User: The target is a bacterial PH domain protein from Kurthia: MDIYAQEALYKTLLPHEKIEYSLNGLHADEKMNRLFKCSTLVAATTEHIYLCMTDDESYQIRSISYEQIEAIYQRNRVLSGREIIILTKNKRYSISHIEEANLHHFMQFVQSAWKKKSAYRLFQEQESEETGA

The starting minibinder is: GGKSVDVTETDIIPLGNELTIDITYVTDDGDTRRVTVDIEIESPDVSVFVLIVESTDEVLIINIWVFDNGIVYEYELVIDPETEKATLRLLEKN

Here is the predicted structure of the unmutated complex.
Amino acid sequence: MDIYAQEALYKTLLPHEKIEYSLNGLHADEKMNRLFKCSTLVAATTEHIYLCMTDDESYQIRSISYEQIEAIYQRNRVLSGREIIILTKNKRYSISHIEEANLHHFMQFVQSAWKKKSAYRLFQEQESEETGA
Amino acid sequence: GGKSVDVTETDIIPLGNELTIDITYVTDDGDTRRVTVDIEIESPDVSVFVLIVESTDEVLIINIWVFDNGIVYEYELVIDPETEKATLRLLEKN
């Protein structure tokens, strides 16, 4: 993990944002026309998923708000290992070669944050006893 | 390992009023299998979150959350990996 990329990410965060979970993987940005995947820090806050992609002596940071996400899922393949796929209206992000232990907790956090940002309504905890009687 | 199954693909296909989710997995002995579930949706403009909760040779548990027209629906998909029997259950809706 590149210390300079991490410091750049911290400067990008909103004033109240904290990185709650992170993982490392490989990502190829299709817009950059690269043949090789870049080392990528994937960081989740309550507001965004950040991708900090490191390439030689440069890096790029992308911010994905939970409202932009049309789909997110995981898969495990021999060549790419553990992988997450994030679909937005404009772009598909694939992050591969993720360690399994980090992925599960990361995904649980992201799922919870996504739910909170996707709706205003208070979701009841399957409290059928509170059915509005 | 000898006690897990691997989900190798998740296909999420919203079309019309139907969301089709295909789960492809590999059993401990290397056999590739596929389970398809269909979820009724108001429009294909949905957001979908798929979380693998458990992936053992005894049970594959998948949490599927669908944001459809302002409402989040939480489903539990339970698959018997040996028989491919699947149960989709709506846990919560708002």
């Amino acid at each position: 993990m590149d210390i300079y990329a991490q410091e750049a990410l911290y400067k990008t965060l909103l004033p109240h944002e904290k990185i709650e979970y992170s993982l490392n993987g490989l990502h190829a940005d299709e817009k950059m026309n690269r043949l090789f995947k870049c080392s990528t820090l994937v960081a989740a806050t309550t507001e965004h998923i950040y991708l900090c992609m490191t390439d030689d002596e440069s890096y790029q940071i992308r911010s994905i708000s939970y409202e932009q996400i049309e789909a997110i899922y995981q898969r495990n393949r021999v060549l790419s290992g553990r992988e997450i796929i994030i679909l937005t209206k404009n772009k598909r992000y694939s992050i591969s070669h993720i360690e399994e232990a980090n992925l599960h907790h990361f995904m649980q956090f992201v799922q919870s944050a996504w739910k909170k940002k996707s709706a205003y309504r208070l979701f009841q905890e399957q409290e059928s006893e509170e059915t509005g009687a | 390992g000898g006690k897990s199954v691997d989900v190798t693909e998740t296909d999420i296909i919203p079309l019309g009023n139907e969301l089709t989710i295909d789960i492809t997995y590999v059993t401990d002995d290397g056999d590739t299998r596929r389970v398809t579930v269909d979820i009724e949706i108001e429009s294909p403009d949905v957001s979908v979150f798929v979380l693998i909760v458990e992936s053992t040779d005894e049970v594959l548990i998948i949490n599927i959350w669908v944001f459809d027209n302002g409402i989040v629906y939480e489903y539990e998909l339970v698959i018997d990996p040996e028989t491919e029997k699947a149960t989709l259950r709506l846990l919560e809706k708002n």

How does it sit on the target?

Advisor: The structures and changes in binding described here are all computed, not measured. Two binder strands make backbone hydrogen bonds to the target: Val48 and Val50 in strand 4 pair with target Glu70 and Ile72, while Val7 and Thr8 in strand 1 meet target Asn76 and Arg77. The binder's Phe49, Leu51, Trp65 and Phe67 lie against a helical surface that includes target Met107 and Trp114.

User: What is your verdict on the binder mutations Glu9Ile and Trp65Glu together: a help, a hindrance, or neither?

Advisor: A large predicted hindrance. Binder Glu9 forms salt bridges with target Arg75 and Arg77, and Trp65, in strand 5, covers target Gln111, Trp114 and Lys115. The candidate has no reliable pose, and losing either the charge pairing or the aromatic surface could explain that.

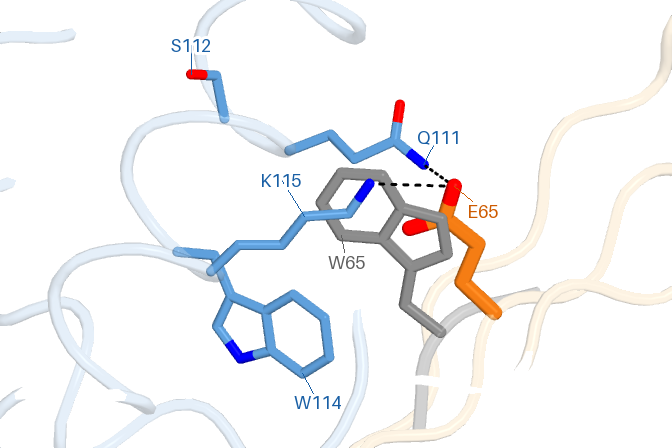
Trp65Glu near target Gln111, Trp114 and Lys115, with the old side chain gray, the new one orange and target residues blue. These views use one predicted model apiece and draw its polar contacts as dashes; only those that persist from model to model count as bonds in the text.

User: Would Ser47Asn with Asn94Asp hurt the binder's grip?

Advisor: Yes, predicted binding weakens sharply. Ser47, in strand 4, hydrogen-bonds to the backbone of target Ile69 and rests against target Glu70 and Trp114. Binder Asn94 has no lasting contact, so crowding by Asn47 is the likelier cause, though the new placement is uncertain.

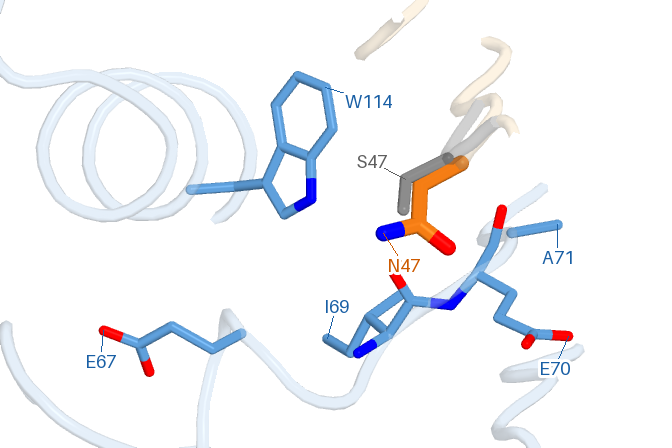
Ser47Asn overlaid on the parent's pose, near target Ile69, Glu70 and Trp114.

User: Is Glu9Trp with Ser47Trp expected to enhance or reduce affinity?

Advisor: It is expected to reduce it greatly, with no convincing complex. Tryptophan cannot replace the salt bridges at binder position 9, and it is probably too bulky for the space serine occupies at 47.

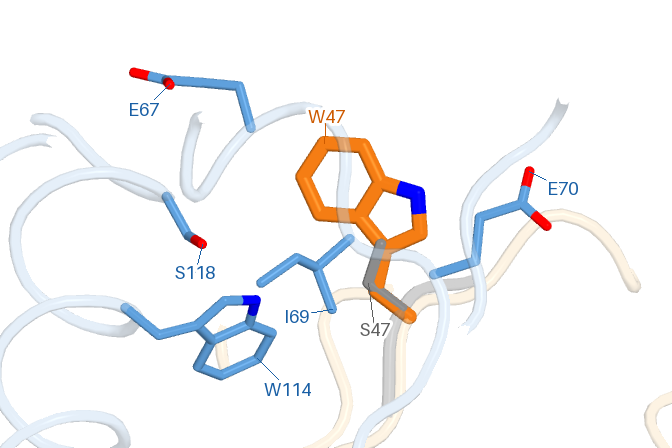
Ser47Trp overlaid on the parent's pose, near target Glu70 and Trp114.

User: Is Leu51Val with Ile71Lys a help or a hindrance?

Advisor: A hindrance, by prediction. Leu51, in strand 4, leans on target Met107, which the shorter valine may struggle to reach. Binder Ile71 makes no steady target contact, but lysine there could affect the fold. The candidate's pose is too uncertain to tell.

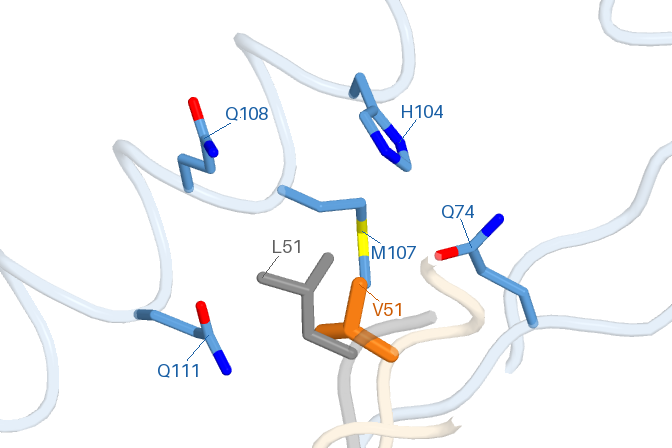
Leu51Val near target His104 and Met107.

User: Would Phe49Gln with Leu51Glu weaken the hold?

Advisor: Yes, severely, in the prediction. Binder Phe49 nestles among target Ile72, Met107, Val110, Gln111 and Trp114, with Leu51 sharing Met107. No dependable pose remains, plausibly because polar side chains pay to shed water and gain little from this largely hydrophobic patch.

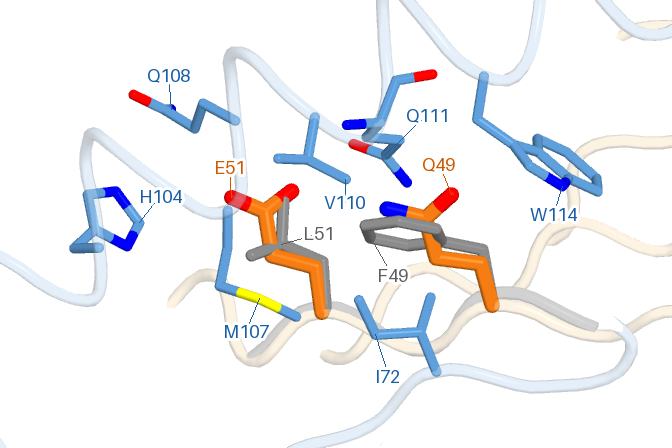
Phe49Gln and Leu51Glu overlaid on the parent's pose, near target Ile72, Met107 and Trp114.

User: Should Ser4Arg with Gly70Ile raise or lower affinity?

Advisor: It is expected to raise it greatly, and this becomes the parent sequence. Neither original loop residue holds a steady target contact. Now Arg4 grazes target Asn76 and Arg82, and Ile70 meets target Leu122, although binder Trp65 loses touch with target Lys115. The added hydrophobic contact may help, but neither mutation can be credited alone.

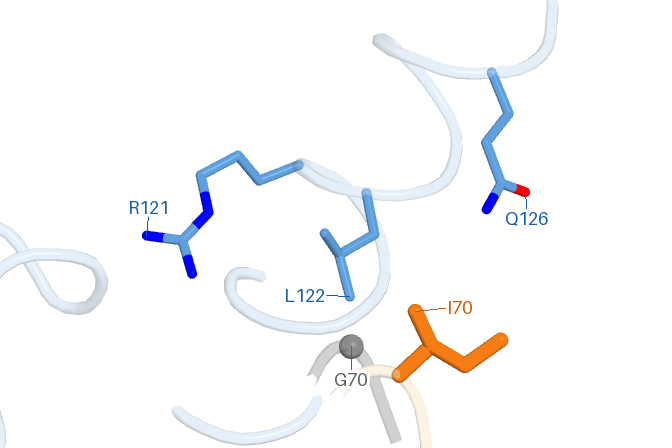
Gly70Ile near target Arg121, Leu122 and Gln126.

User: What is the verdict on Thr8Tyr with Val50Leu?

Advisor: A large predicted hindrance on this parent. Binder Thr8 has a backbone hydrogen bond with target Arg77, while Val50 pairs with target Ile72 and touches target Tyr73. Larger side chains need not break backbone bonds, so these contacts don't explain why the candidate lacks a credible pose.

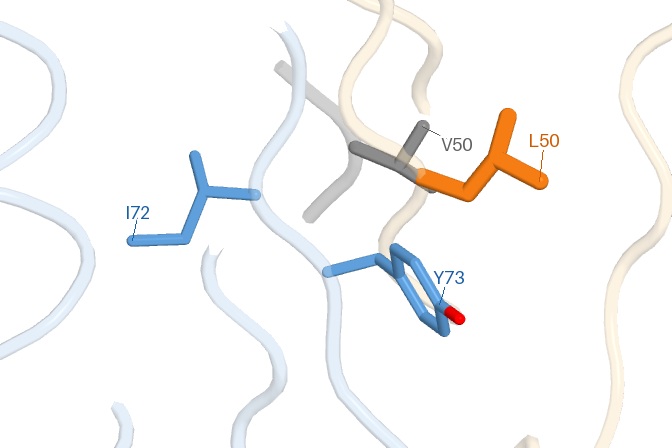
Val50Leu overlaid on the parent's pose, near target Ile72 and Tyr73.

User: Would Val50Trp with Leu51Tyr hurt the grip?

Advisor: Yes, modelled binding falls steeply, leaving no clear placement. In the parent, Val50 lies against target Tyr73, and Leu51 against target His104 and Met107. Two large rings may keep strand 4 from approaching closely enough to pair with the target.

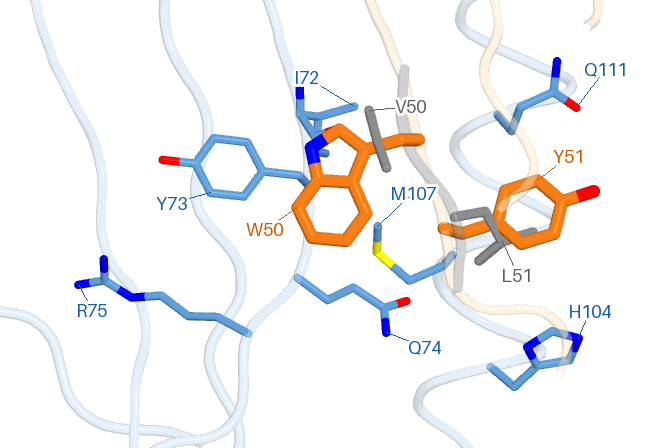
Val50Trp and Leu51Tyr overlaid on the parent's pose, near target Tyr73, His104 and Met107.

User: Is Asp6Thr with Glu9Tyr likely to be affinity-enhancing or affinity-reducing?

Advisor: It is expected to be strongly reducing. Binder Asp6 hydrogen-bonds to target Asn76, and Glu9 pairs with target Arg75 and Arg77. The candidate doesn't dock convincingly, perhaps because strand 1 loses two acids beside an arginine-rich stretch of the target.

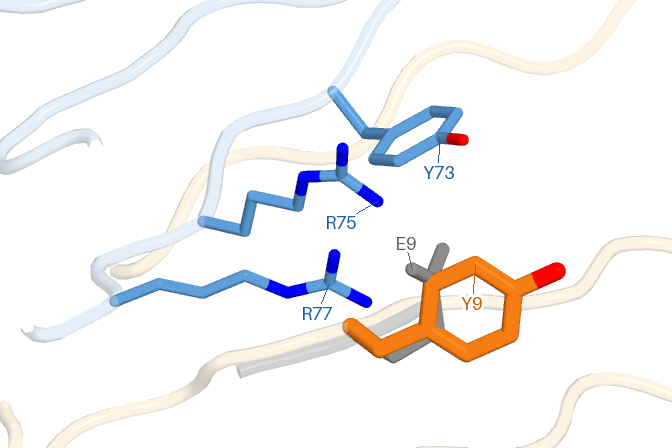
Glu9Tyr overlaid on the parent's pose, near target Arg75 and Arg77.

User: Does Val7Tyr with Phe67Tyr help or hinder?

Advisor: It greatly hinders predicted binding. Binder Val7 pairs its backbone with target Asn76, and Phe67, in strand 5, contacts target Trp114, Ser118 and Leu122. Extra bulk at 7 or a buried hydroxyl at 67 could be responsible, but there is no trustworthy pose to inspect.

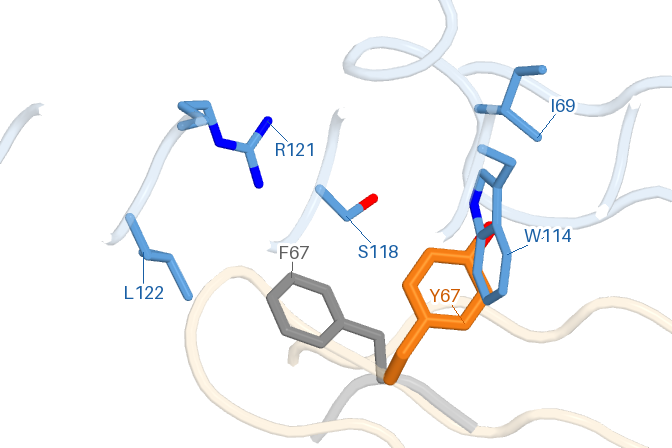
Phe67Tyr overlaid on the parent's pose, near target Trp114, Ser118 and Leu122.

User: Would Arg4His with Glu9Gln loosen the hold?

Advisor: Yes, it is predicted to weaken binding. His4 loses arginine's glancing contacts with target Asn76 and Arg82. Gln9 still hydrogen-bonds to target Arg75 and Arg77, but a neutral amide makes no salt bridges. That suggests the charge itself matters, although position 4 may contribute.

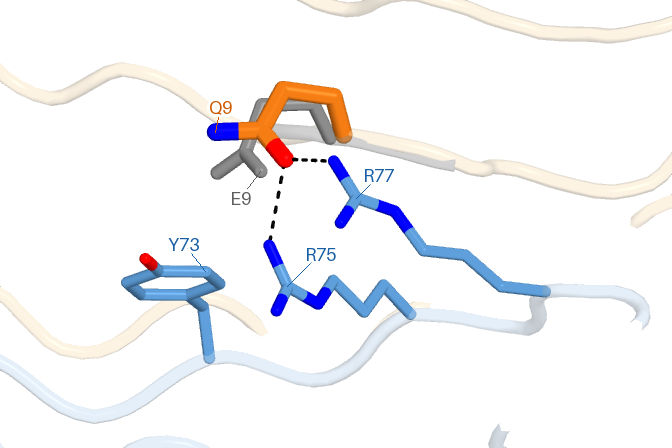
Glu9Gln near target Arg75 and Arg77.

User: Which way should Ile12Thr with Ile52Arg move affinity?

Advisor: Far downward, by prediction, with no settled pose. Ile12, in strand 1, rests on target Tyr73, and Ile52, in strand 4, on target Gln74. Threonine offers less hydrophobic surface, and arginine brings positive charge toward an already basic target strand, so either could be costly.

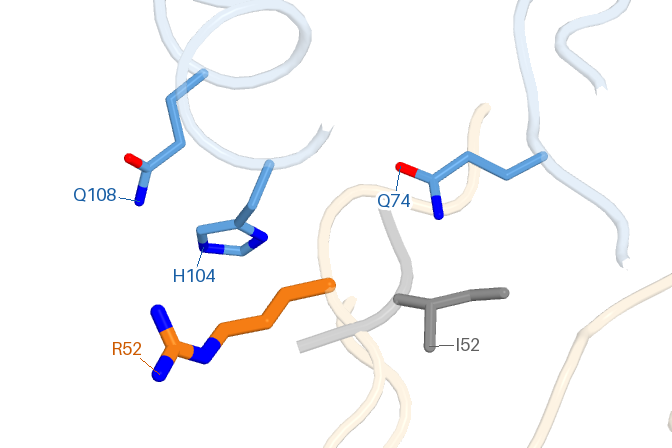
Ile52Arg overlaid on the parent's pose, near target Gln74 and His104.

User: Is Ser47Ala with Ile70Gly a help, a hindrance, or neither?

Advisor: A predicted help, and both mutations enter the parent sequence. Ala47 gives up the hydrogen bond to target Ile69 but stays against target Glu70 and Trp114. The restored Gly70 only brushes target Leu122, so isoleucine is dispensable here. A small nonpolar residue may suit position 47, consistent with the poor asparagine and tryptophan candidates, though its effect isn't isolated.

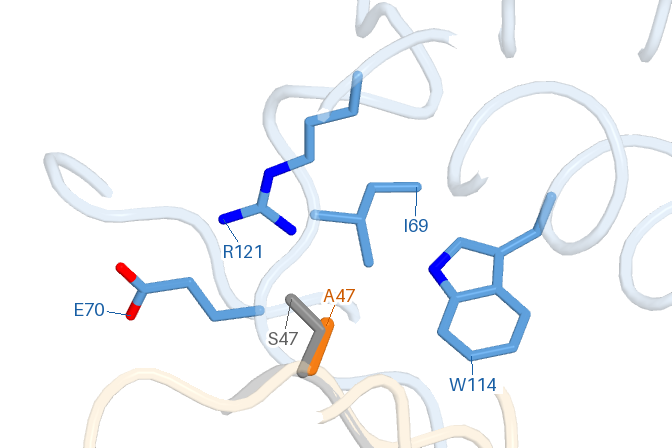
Ser47Ala near target Ile69, Glu70 and Trp114.

User: Would Thr8Tyr with Val50Leu hurt the grip of this parent?

Advisor: No, it is predicted to improve it, and both are carried forward. Tyr8 keeps the backbone hydrogen bond with target Arg77 and now also lies against that residue, as aromatic rings often do with arginine. Leu50 preserves the contacts with target Ile72 and Tyr73. The same pair fares far worse alongside binder Ser47 and Ile70, so its effect appears to depend on the surrounding sequence.

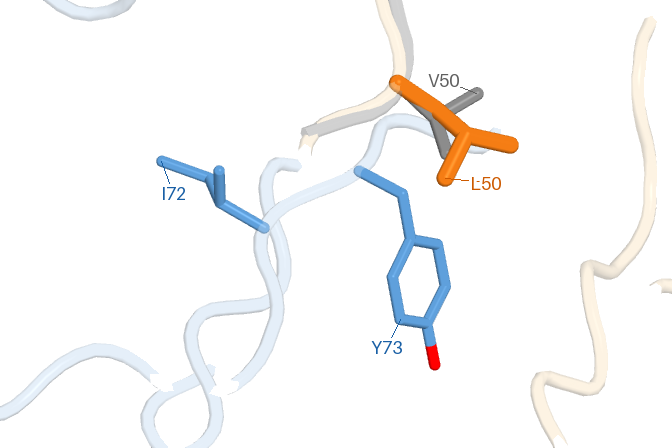
Val50Leu near target Ile72 and Tyr73.

User: Is Asp6Glu with Tyr8Gln expected to enhance or reduce affinity?

Advisor: It is expected to reduce it. Glu6 retains the contacts with target Asn76 and adds a salt bridge to target Arg82, but Gln8 only skims target Arg75, Asn76 and Arg77. Losing the packing and backbone bond at position 8 may outweigh the new charge pair.

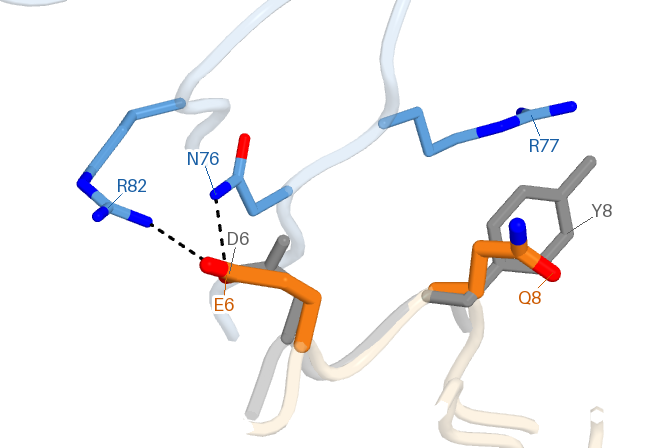
Asp6Glu and Tyr8Gln near target Asn76, Arg77 and Arg82.

User: What is your verdict on Arg4Val with Glu9Ser?

Advisor: A major hindrance to predicted binding, with no reliable placement. In this parent, Arg4 forms a salt bridge with target Glu100, despite sitting near the like-charged target Arg82. The mutations remove that bridge and those from Glu9 to target Arg75 and Arg77, which probably loosens strand 1.

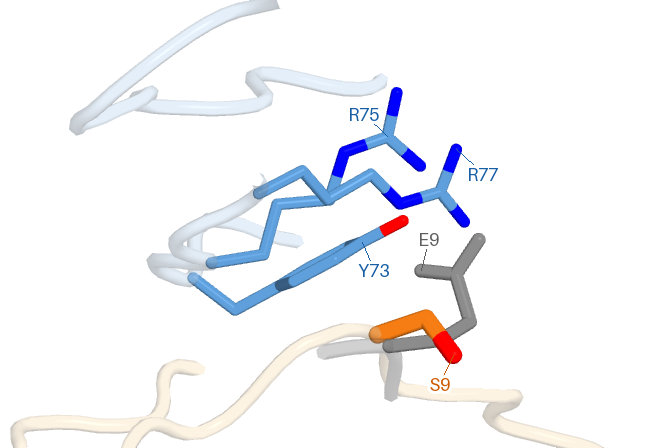
Glu9Ser overlaid on the parent's pose, near target Arg75 and Arg77.

User: Would Leu51Phe with Val53Leu hurt binding?

Advisor: Yes, the predicted loss is large. Phe51 keeps target His104 and Met107 and also reaches target Gln108 and Gln111, while Leu53, farther along strand 4, loses valine's faint touch on His104. Binder Trp65 and Glu74 both regain contact with target Lys115. These contacts don't explain the result, and a busier interface need not be a better one.

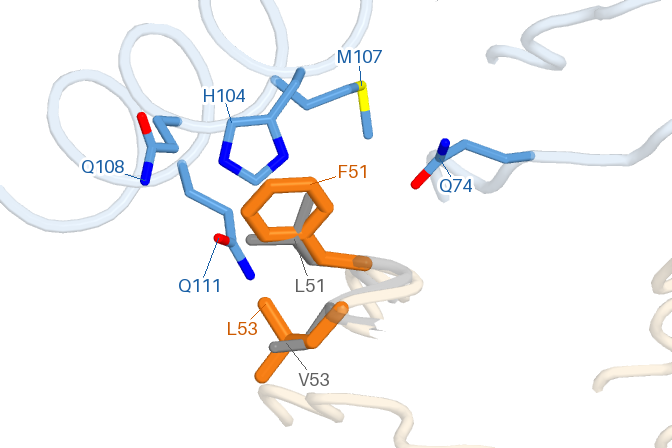
Leu51Phe and Val53Leu near target His104, Met107, Gln108 and Gln111.

User: Which candidate ranks best overall?

Advisor: The one carrying Ser4Arg, Thr8Tyr, Ser47Ala and Val50Leu, which has a confidently modelled interface and is predicted to bind far better than the start: GGKRVDVYETDIIPLGNELTIDITYVTDDGDTRRVTVDIEIESPDVAVFLLIVESTDEVLIINIWVFDNGIVYEYELVIDPETEKATLRLLEKN

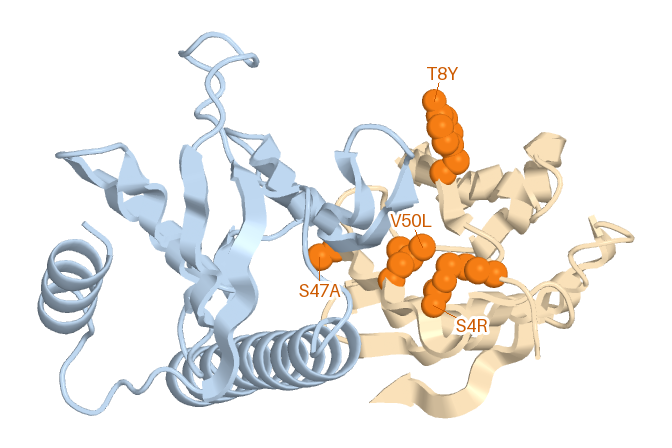
The whole final complex, with the target pale blue, the binder pale orange and side chains that differ from the start as orange spheres.

User: What does this target want from a binder?

Advisor: The predictions favor backbone pairing through binder strands 1 and 4, backed by hydrophobic side chains: Phe49 and Leu51 around target Met107, Trp65 and Phe67 around target Trp114, and Ile12 and Ile52 against target Tyr73 and Gln74. They favor an acid at binder position 9 for target Arg75 and Arg77, with Asp6 and Arg4 retained nearby. Position 47 seems best kept small, and with Ala47 and Gly70 in place, Tyr8 and Leu50 together are preferred.

They disfavor removing the charge at 9, enlarging 47, making the hydrophobic contacts polar, or putting aromatic rings at 50 and 51. Every candidate changes two residues at once, so each preference is an inference that may shift with the rest of the sequence.